# Fitting an antibody to the ribonuclease P protein

A lone tryptophan sits on a strand of the target, within a site that mixes hydrophobic side chains with arginines and lysines. The target is the protein component of ribonuclease P from Actinomycetota, and the binder is an antibody Fv. All structures and binding effects described here come from computation, with none measured.

Target: MIDRCTLKSDFASISQGKRLNGRILWMMFAPDPNISNPRFAFAFNRKIGNAVYRNLLRRRVKSCLNDENMNIRTGRYLIGSRRNARSITYSQICDDMSLLLARAENV

Starting antibody: VH: EVQLLESGPGLVKPSQTLSLTCTVSGGSVSSSDYLWSWIRQHPGKGLEWIGYIDHSGSTDYNPSLKSRVAMSVDTSKNQFSLTLSSVTAADTAVYYCARLGQTPKADTIWGQGTLVTVSS VL: DIQMTQSPSSLSASVGDRVTIACRASQSVYGLLNWYQQKPGKAPKLLIYAASKLQSGVPSRFSGSGSGTDFTLTISSVRPEDFATYFCQQSTPETSTFGQGTKVDIK

Folding the sequences together gives this model.
Amino acid sequence: MIDRCTLKSDFASISQGKRLNGRILWMMFAPDPNISNPRFAFAFNRKIGNAVYRNLLRRRVKSCLNDENMNIRTGRYLIGSRRNARSITYSQICDDMSLLLARAENV
Amino acid sequence: EVQLLESGPGLVKPSQTLSLTCTVSGGSVSSSDYLWSWIRQHPGKGLEWIGYIDHSGSTDYNPSLKSRVAMSVDTSKNQFSLTLSSVTAADTAVYYCARLGQTPKADTIWGQGTLVTVSS
Amino acid sequence: DIQMTQSPSSLSASVGDRVTIACRASQSVYGLLNWYQQKPGKAPKLLIYAASKLQSGVPSRFSGSGSGTDFTLTISSVRPEDFATYFCQQSTPETSTFGQGTKVDIK
């Protein structure tokens, strides 16, 4: 189960976290074993598309994260999109998210 | 200590390609812990980020410059480089190279800067 | 593209004055906000990272605050060495933008 980052303390932790780049996505990750569920926020800016597309991308990433095969270390996450000129499919998003989460285990 | 030093011609003619190299000492451009960056500052004005490059050669560029910019890494010389094509007088600036760490704390290192003048 | 707007563009202060500089982002930068000091002929020097964290070796009279879109740099009691230009910077793993700068002059 995943929660949303909503508190100033969530973003204070993220801003001091580790920078991780994927092929499509980037993320900031701050581990915290003391919270019950991983907490996520999304930094999809207007350069990647209109509000409809940004909302779709957010929902697709959330869907990937709710896949029962995803191993998500507890902590706080900020997820963004790189400025690559590449077509983005659901499978590509999930593959990239899986690689980033695997890297987060080593932080 | 890790130090960054910019090198390249100080004068470039309009329509030519500006080329700069940043030499890294006391550290390694092949480290996956860092991003390598170019930033410029026009005379009497603010700072403009040009781009990032990582150890694998993957880049992210400022959209306003993307069509004219290329960056590369040379691990054998421990350098990273910038080219900017089709320059005009508007590209006259002090150019800085910089290292950005994997965490924002304390890992940002800047070179001393080099002035590039674009003039006939 | 995220625009960073600083205010004021310049100000005059006497030694001992409290100086406040504002930085506003065109969209949320979360807490990924730095403050730099620059003296003529020198590279910028990092003062504050993660919106509010003091860089090592920076005097405690400097402080940063804010989150989301609105950020402030404060110098509690200006010293002669503090007359310089100050920049804010947003920085994610794949992009960065600077404010236009605030020049602090002696009155």

Numbering is sequential along each chain. Antibody residues are marked heavy or light, and all others belong to the target. Each design edits the best antibody so far, called the template.

At the start, light P93 and light E94 in CDR-L3 lie against that tryptophan, target W26. CDR-L1 covers a hydrophobic patch around target F11, M28 and L78, CDR-H3 runs along target K18 and R19, and CDR-H2 meets target R82.

## Design 1

The edits are heavy L35→I / heavy L100→P / heavy P104→L. The first old residue, in CDR-H1, grazes target N21, while the others, in CDR-H3, rest on target R19 and Q16 respectively. The modelled interface is likely far worse than the template's. No reliable pose emerges, but moving a proline within CDR-H3 may distort the loop.

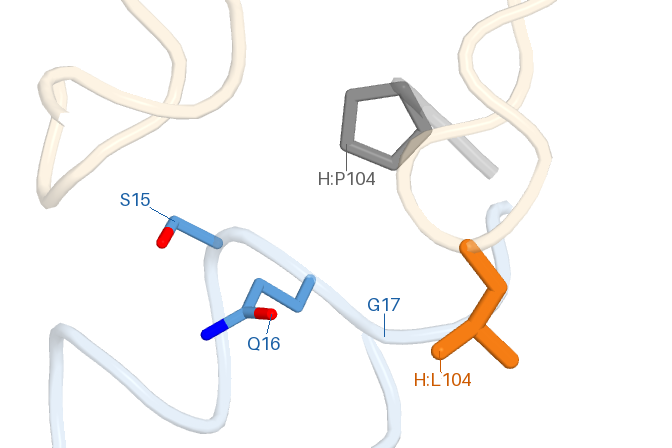
Heavy P104→L is overlaid on the template's pose near target S15, Q16 and G17, with the old side chain gray, the new one orange and target residues blue. Each close-up shows one of several predicted models, with close polar atoms joined by dashes; only those that persist from model to model count as bonds in the text.

## Design 2

In heavy L35→T / light G31→P / light P93→Q, the first two positions only brush target N21 and S15, whereas light P93 nestles against target R19, W26 and M28. Compared with the template, this binder shows a large predicted loss of affinity. Its placement is uncertain, though a flexible, polar glutamine plausibly fits these side chains less well than a compact ring.

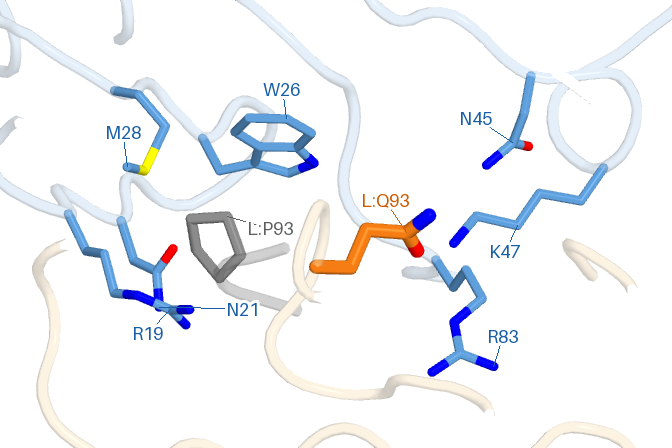
Light P93→Q is overlaid on the template's pose near target R19, W26 and M28.

## Design 3

Heavy L100→W / light A50→L enlarges a CDR-H3 residue touching target R19 and a CDR-L2 residue touching target S15. Computed binding falls far below the template's. The new contacts cannot be established, but either larger side chain could crowd the interface.

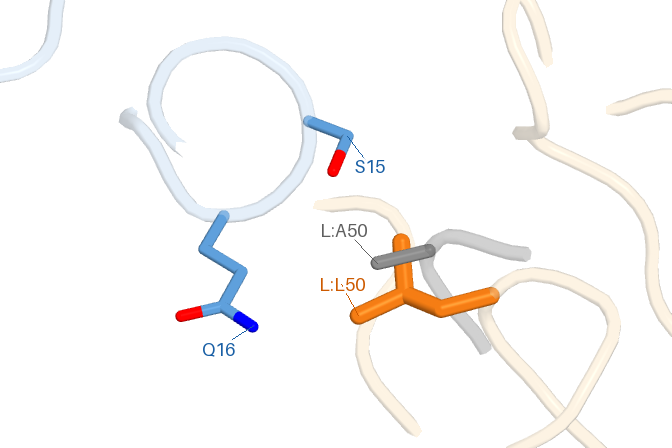
Light A50→L appears beside target S15 and Q16.

## Design 4

Next comes heavy L100→I / light G31→L / light L32→S. Heavy L100 meets target R19; in CDR-L1, light G31 skims target S15 and light L32 lies on target S15 and M28. The combination is predicted to be strongly detrimental to binding. No dependable pose results, but serine may leave the hydrophobic target M28 poorly covered.

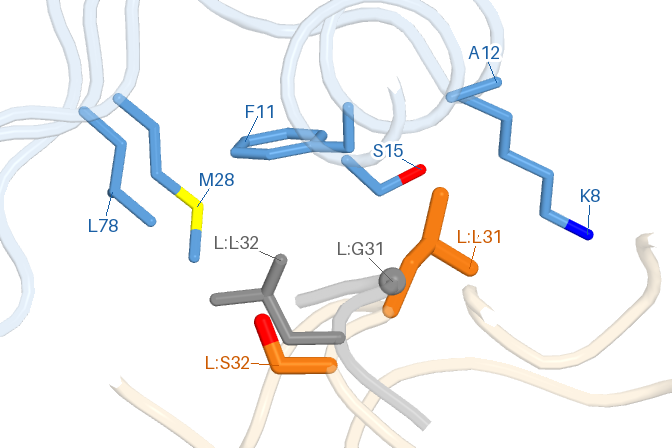
Light L32→S / light G31→L is shown with target F11, S15, M28 and L78.

## Design 5

Heavy S58→R / heavy D60→P / heavy G101→M replaces two CDR-H2 partners of target R82, the hydrogen-bonding serine and the salt-bridging aspartate, plus a glycine grazing target R19. The computed interface is likely much poorer than the template's. Although the geometry is unresolved, removing an acid and adding a base beside an arginine could turn attraction into repulsion.

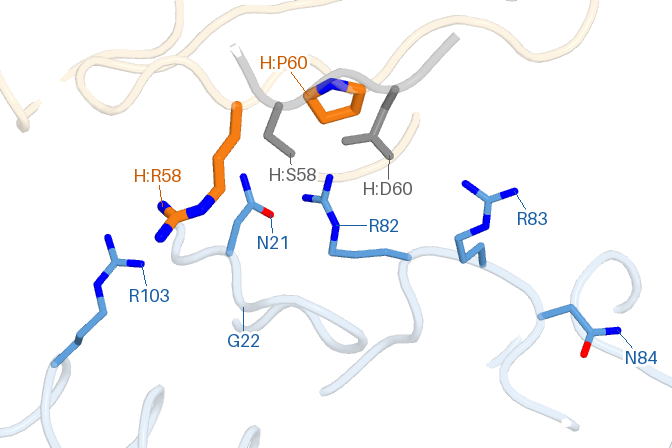
Heavy S58→R / heavy D60→P appears near target N21, R82, R83 and R103.

## Design 6

The edits are heavy D60→Y / light Y30→H / light G31→L. Heavy D60 pairs with target R82, and light G31 brushes target S15. Light Y30 lies against target F11, A43 and L78 and hydrogen-bonds to the target F42 backbone. The binder shows a steep predicted drop in affinity and has no settled pose. Losing the salt bridge, or putting a more polar ring on the hydrophobic patch, could be responsible.

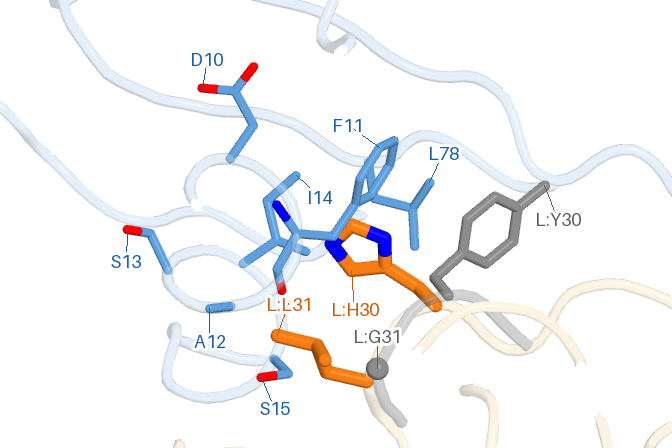
Light Y30→H / light G31→L is overlaid on the template's pose near target F11, S15 and L78.

## Design 7

In heavy L100→D / heavy A106→P / light L32→F, the heavy leucine touches target R19, the CDR-H3 alanine has no lasting contact, and the light leucine touches target S15 and M28. Predicted binding comes out far weaker than the template's. Without a trustworthy pose, contacts cannot say which edit is responsible.

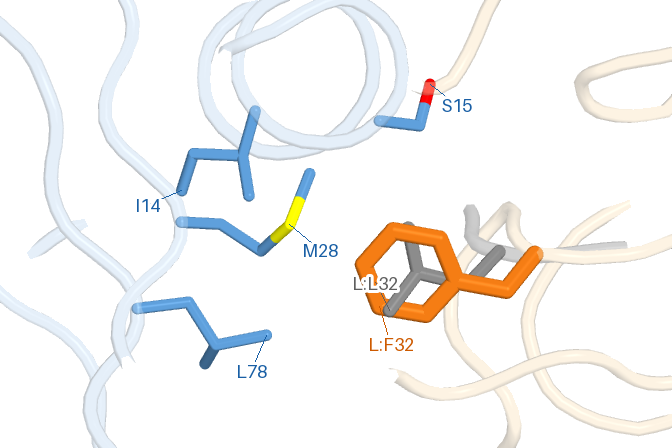
Light L32→F is shown with target I14, S15, M28 and L78.

## Design 8

Light L32→F / light E94→P changes the leucine on target S15 and M28 and a well-connected CDR-L3 glutamate. That glutamate rests on target W26 and R82, hydrogen-bonds to W26 and forms a salt bridge with target K47. The pair is predicted to be strongly beneficial for binding, and this design becomes the template.

Light F32 keeps the leucine's partners and also reaches target I14 and L78, as suits a broad ring on a hydrophobic patch. Light P94 gives up the glutamate's polar bonds but stays against target W26 and R82, and its backbone hydrogen-bonds to target R19. Heavy L35 and heavy Y52 now lean on R19 in place of heavy L100, and light Y30 loses its bond to target F42.

Fuller packing and a stiffer CDR-L3 may explain the gain. Light L32→F also appears in Design 7, so the accompanying edits evidently matter, and neither edit here earns the credit alone.

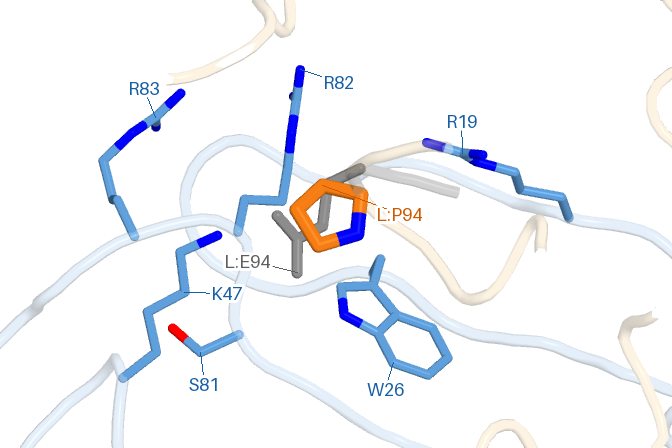
Light E94→P appears among target R19, W26, K47 and R82.

## Design 9

Heavy D60→S / light Y30→M replaces the acid paired with target R82 and the ring on target F11, A43 and L78. The modelled interface is likely far inferior to the template's. No clear pose is available, but serine's lack of charge and methionine's lack of a flat face are both plausible causes.

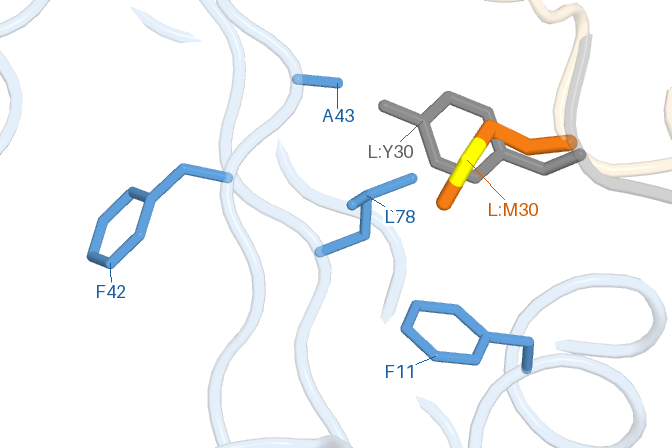
Light Y30→M is shown with target F11, F42, A43 and L78.

## Design 10

This design carries heavy L35→F / light Y30→H / light P94→Y. Heavy L35 touches target R19, light Y30 covers the patch around target F11, and light P94 contacts target R19, W26 and R82. Against the template, expected affinity falls sharply. The binding geometry is uncertain; two new aromatic rings may overfill the space around R19, or histidine may suit the patch poorly.

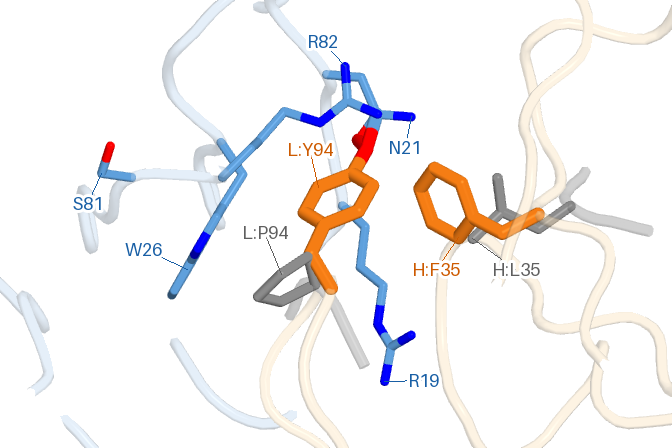
Light P94→Y / heavy L35→F appears near target R19, N21, W26 and R82.

## Design 11

Light Y30→F / light S91→G / light T95→A trims the tyrosine on target F11, A43 and L78, plus two CDR-L3 residues that now only skim target R19 and K47. The computed result is a large loss of binding relative to the template. Each edit removes a hydroxyl, but the old contacts do not explain the loss, and no new ones can be assigned.

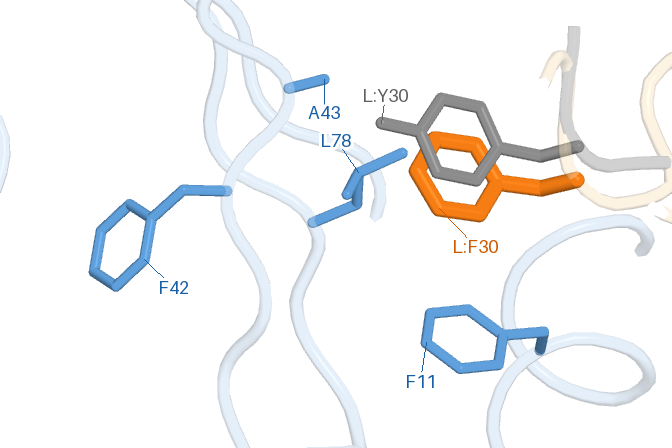
Light Y30→F is shown with target F11, F42, A43 and L78.

## Design 12

In heavy Y52→L / light S91→A / light P94→R, all three old residues border target R19. The CDR-H2 tyrosine leans on it, the serine grazes it, and the proline bonds to it while touching target W26 and R82. The set is predicted to be very harmful to binding and gives no firm pose. An arginine between target R19 and R82 may be repelled, and the loop may loosen without proline.

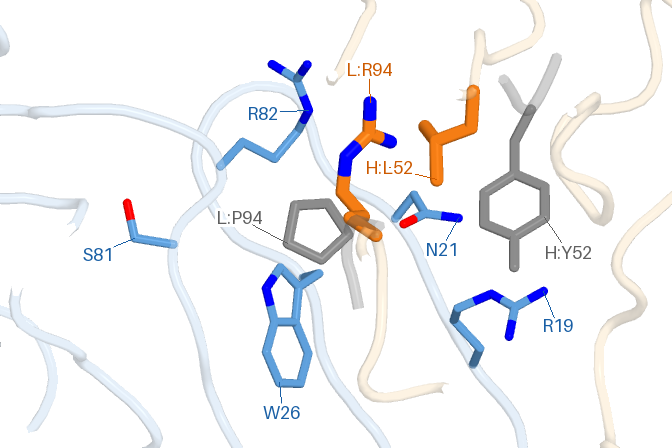
Light P94→R / heavy Y52→L appears near target R19, W26 and R82.

## Design 13

Heavy Y52→F / heavy D60→W / light T95→R alters residues that respectively rest on target R19, pair with target R82 and brush target K47. The predicted interface is likely much worse than the template's. Placement is unreliable, but trading negative charge for bulk and positive charge seems ill suited to these basic neighbours.

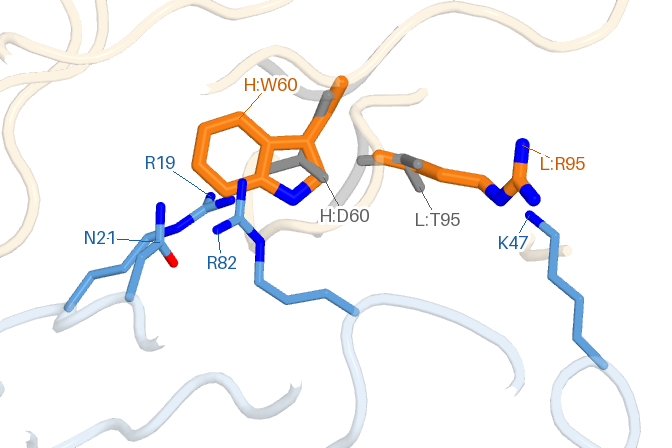
Heavy D60→W / light T95→R is overlaid on the template's pose near target R19, K47 and R82.

## Design 14

The edits are heavy Y52→N / heavy S58→G / light P93→V. Heavy Y52 touches target R19, and heavy S58 hydrogen-bonds to target R82. Light P93 lies on target R19 and W26, with a backbone hydrogen bond to the latter. The binder shows a marked loss of modelled affinity, leaving it far behind the template. Its contacts are unresolved, though weakening several supports around R19 and R82 together could account for this.

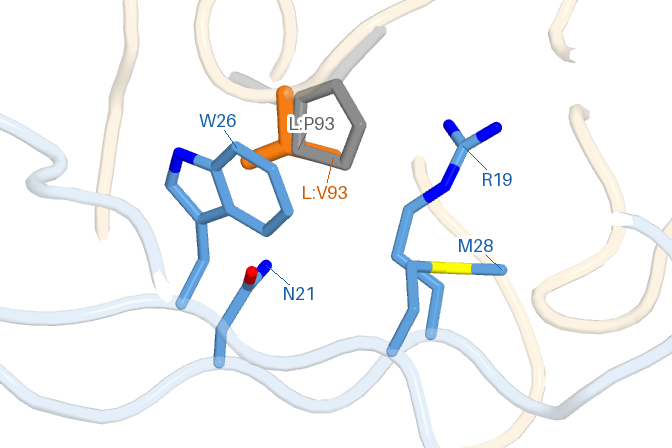
Light P93→V is shown with target R19, N21, W26 and M28.

## Design 15

In heavy S56→E / heavy Q102→N / heavy A106→K, only the glutamine starts with steady contacts. It lies along target K18 and R19 and hydrogen-bonds to R19 backbone to backbone. Computed binding shows a gain over the template, and all three edits are carried forward.

Heavy E56, in CDR-H2, forms a new salt bridge with target R103. Heavy N102 keeps the backbone bond and the packing against K18, while heavy K106 finds no stable partner. An acid long enough to reach another arginine is the likeliest explanation, although no design isolates it.

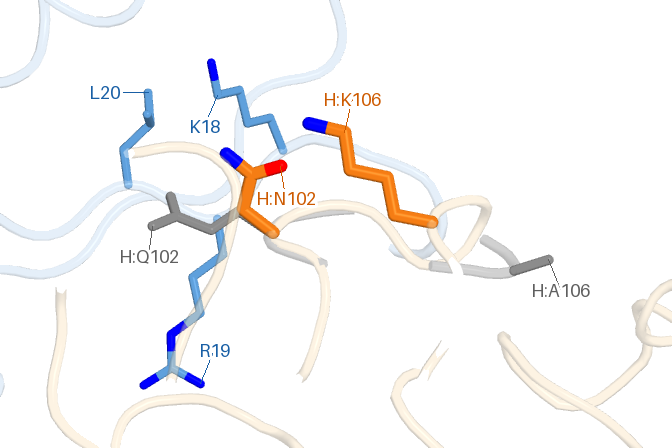
Heavy Q102→N / heavy A106→K appears near target K18, R19 and L20.

## Design 16

Heavy Y52→W / light P93→R / light P94→G replaces the tyrosine on target R19 and both CDR-L3 prolines, which together contact target R19, W26, M28 and R82. These edits are expected to be severely detrimental to binding. No convincing pose is found. Losing both rings probably slackens the loop, while the arginine brings like charge close to R19.

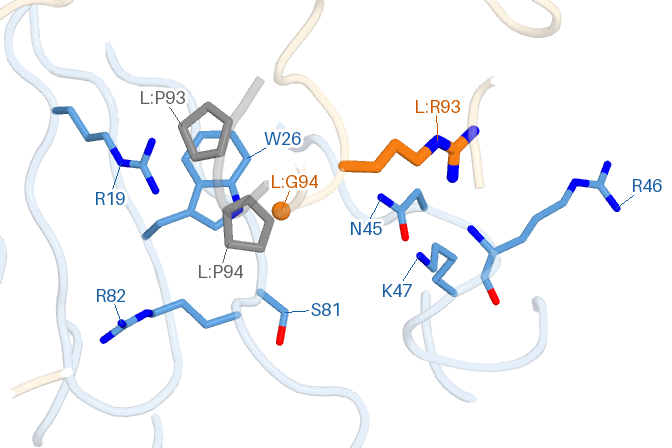
Light P93→R / light P94→G is overlaid on the template's pose near target R19, W26, K47 and R82.

## Design 17

In heavy S32→D / heavy G101→K / light K53→I, neither heavy residue has a persistent contact, and the CDR-L2 lysine rests on target Q16. The modelled interface is likely better than the template's, and the edits are kept.

Heavy D32, in CDR-H1, makes a salt bridge and a backbone hydrogen bond to target K18, which also gains a salt bridge from heavy D33. Light I53 stays on Q16, and heavy K101 has no regular partner. Heavy D54 gains a hydrogen bond to target N21. Heavy L35 and heavy Y52 lose their packing on target R19, and heavy N102 swaps its backbone pairing for another hydrogen bond to the R19 backbone. The acids around K18 plausibly drive the gain, though the other edits may contribute.

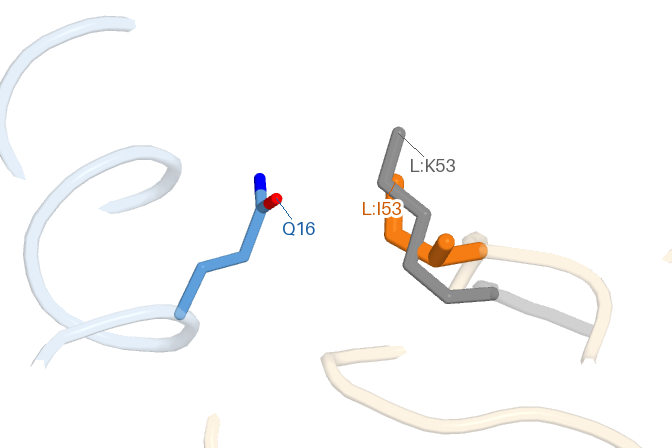
Light K53→I is shown beside target Q16.

## The resulting antibody

Design 17 is the best overall and is predicted to bind far better than the start. It carries heavy S32→D / heavy S56→E / heavy G101→K / heavy Q102→N / heavy A106→K, together with light L32→F / light K53→I / light E94→P.

Final antibody: VH: EVQLLESGPGLVKPSQTLSLTCTVSGGSVSSDDYLWSWIRQHPGKGLEWIGYIDHEGSTDYNPSLKSRVAMSVDTSKNQFSLTLSSVTAADTAVYYCARLKNTPKKDTIWGQGTLVTVSS VL: DIQMTQSPSSLSASVGDRVTIACRASQSVYGFLNWYQQKPGKAPKLLIYAASILQSGVPSRFSGSGSGTDFTLTISSVRPEDFATYFCQQSTPPTSTFGQGTKVDIK

In its modelled complex, heavy D60 forms salt bridges with both target R19 and R82, and light D1 pairs with target K47. Heavy K106 now touches target Q16 and hydrogen-bonds to the target G17 backbone.

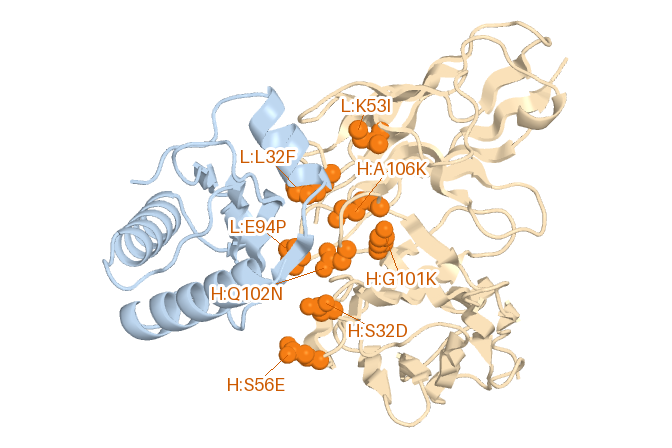
The whole final complex shows the target in pale blue and the antibody in pale orange, with side chains that differ from the start as orange spheres.

## What this target wants

On the light chain, the predictions favor rings. Aromatic light Y30 and light F32 cover the patch formed by target F11, I14, M28 and L78, while compact light P93 and light P94 sit against target W26 and R19.

On the heavy chain, they favor acids facing the target's basic residues: heavy D32 and heavy D33 at K18, heavy E56 at R103, and heavy D60 at R19 and R82. Small polar side chains add hydrogen bonds, from heavy S58 to R82 and from heavy N102 to the R19 backbone.

The predictions disfavor every design that replaces heavy D60, light Y30, light P93 or, once installed, light P94, and every design that adds arginine near target R19, K47 or R82. Because edits always come in groups, these are inferred preferences. Together they point toward preserving the ring contacts and adding acids where idle loop positions can reach a target lysine or arginine.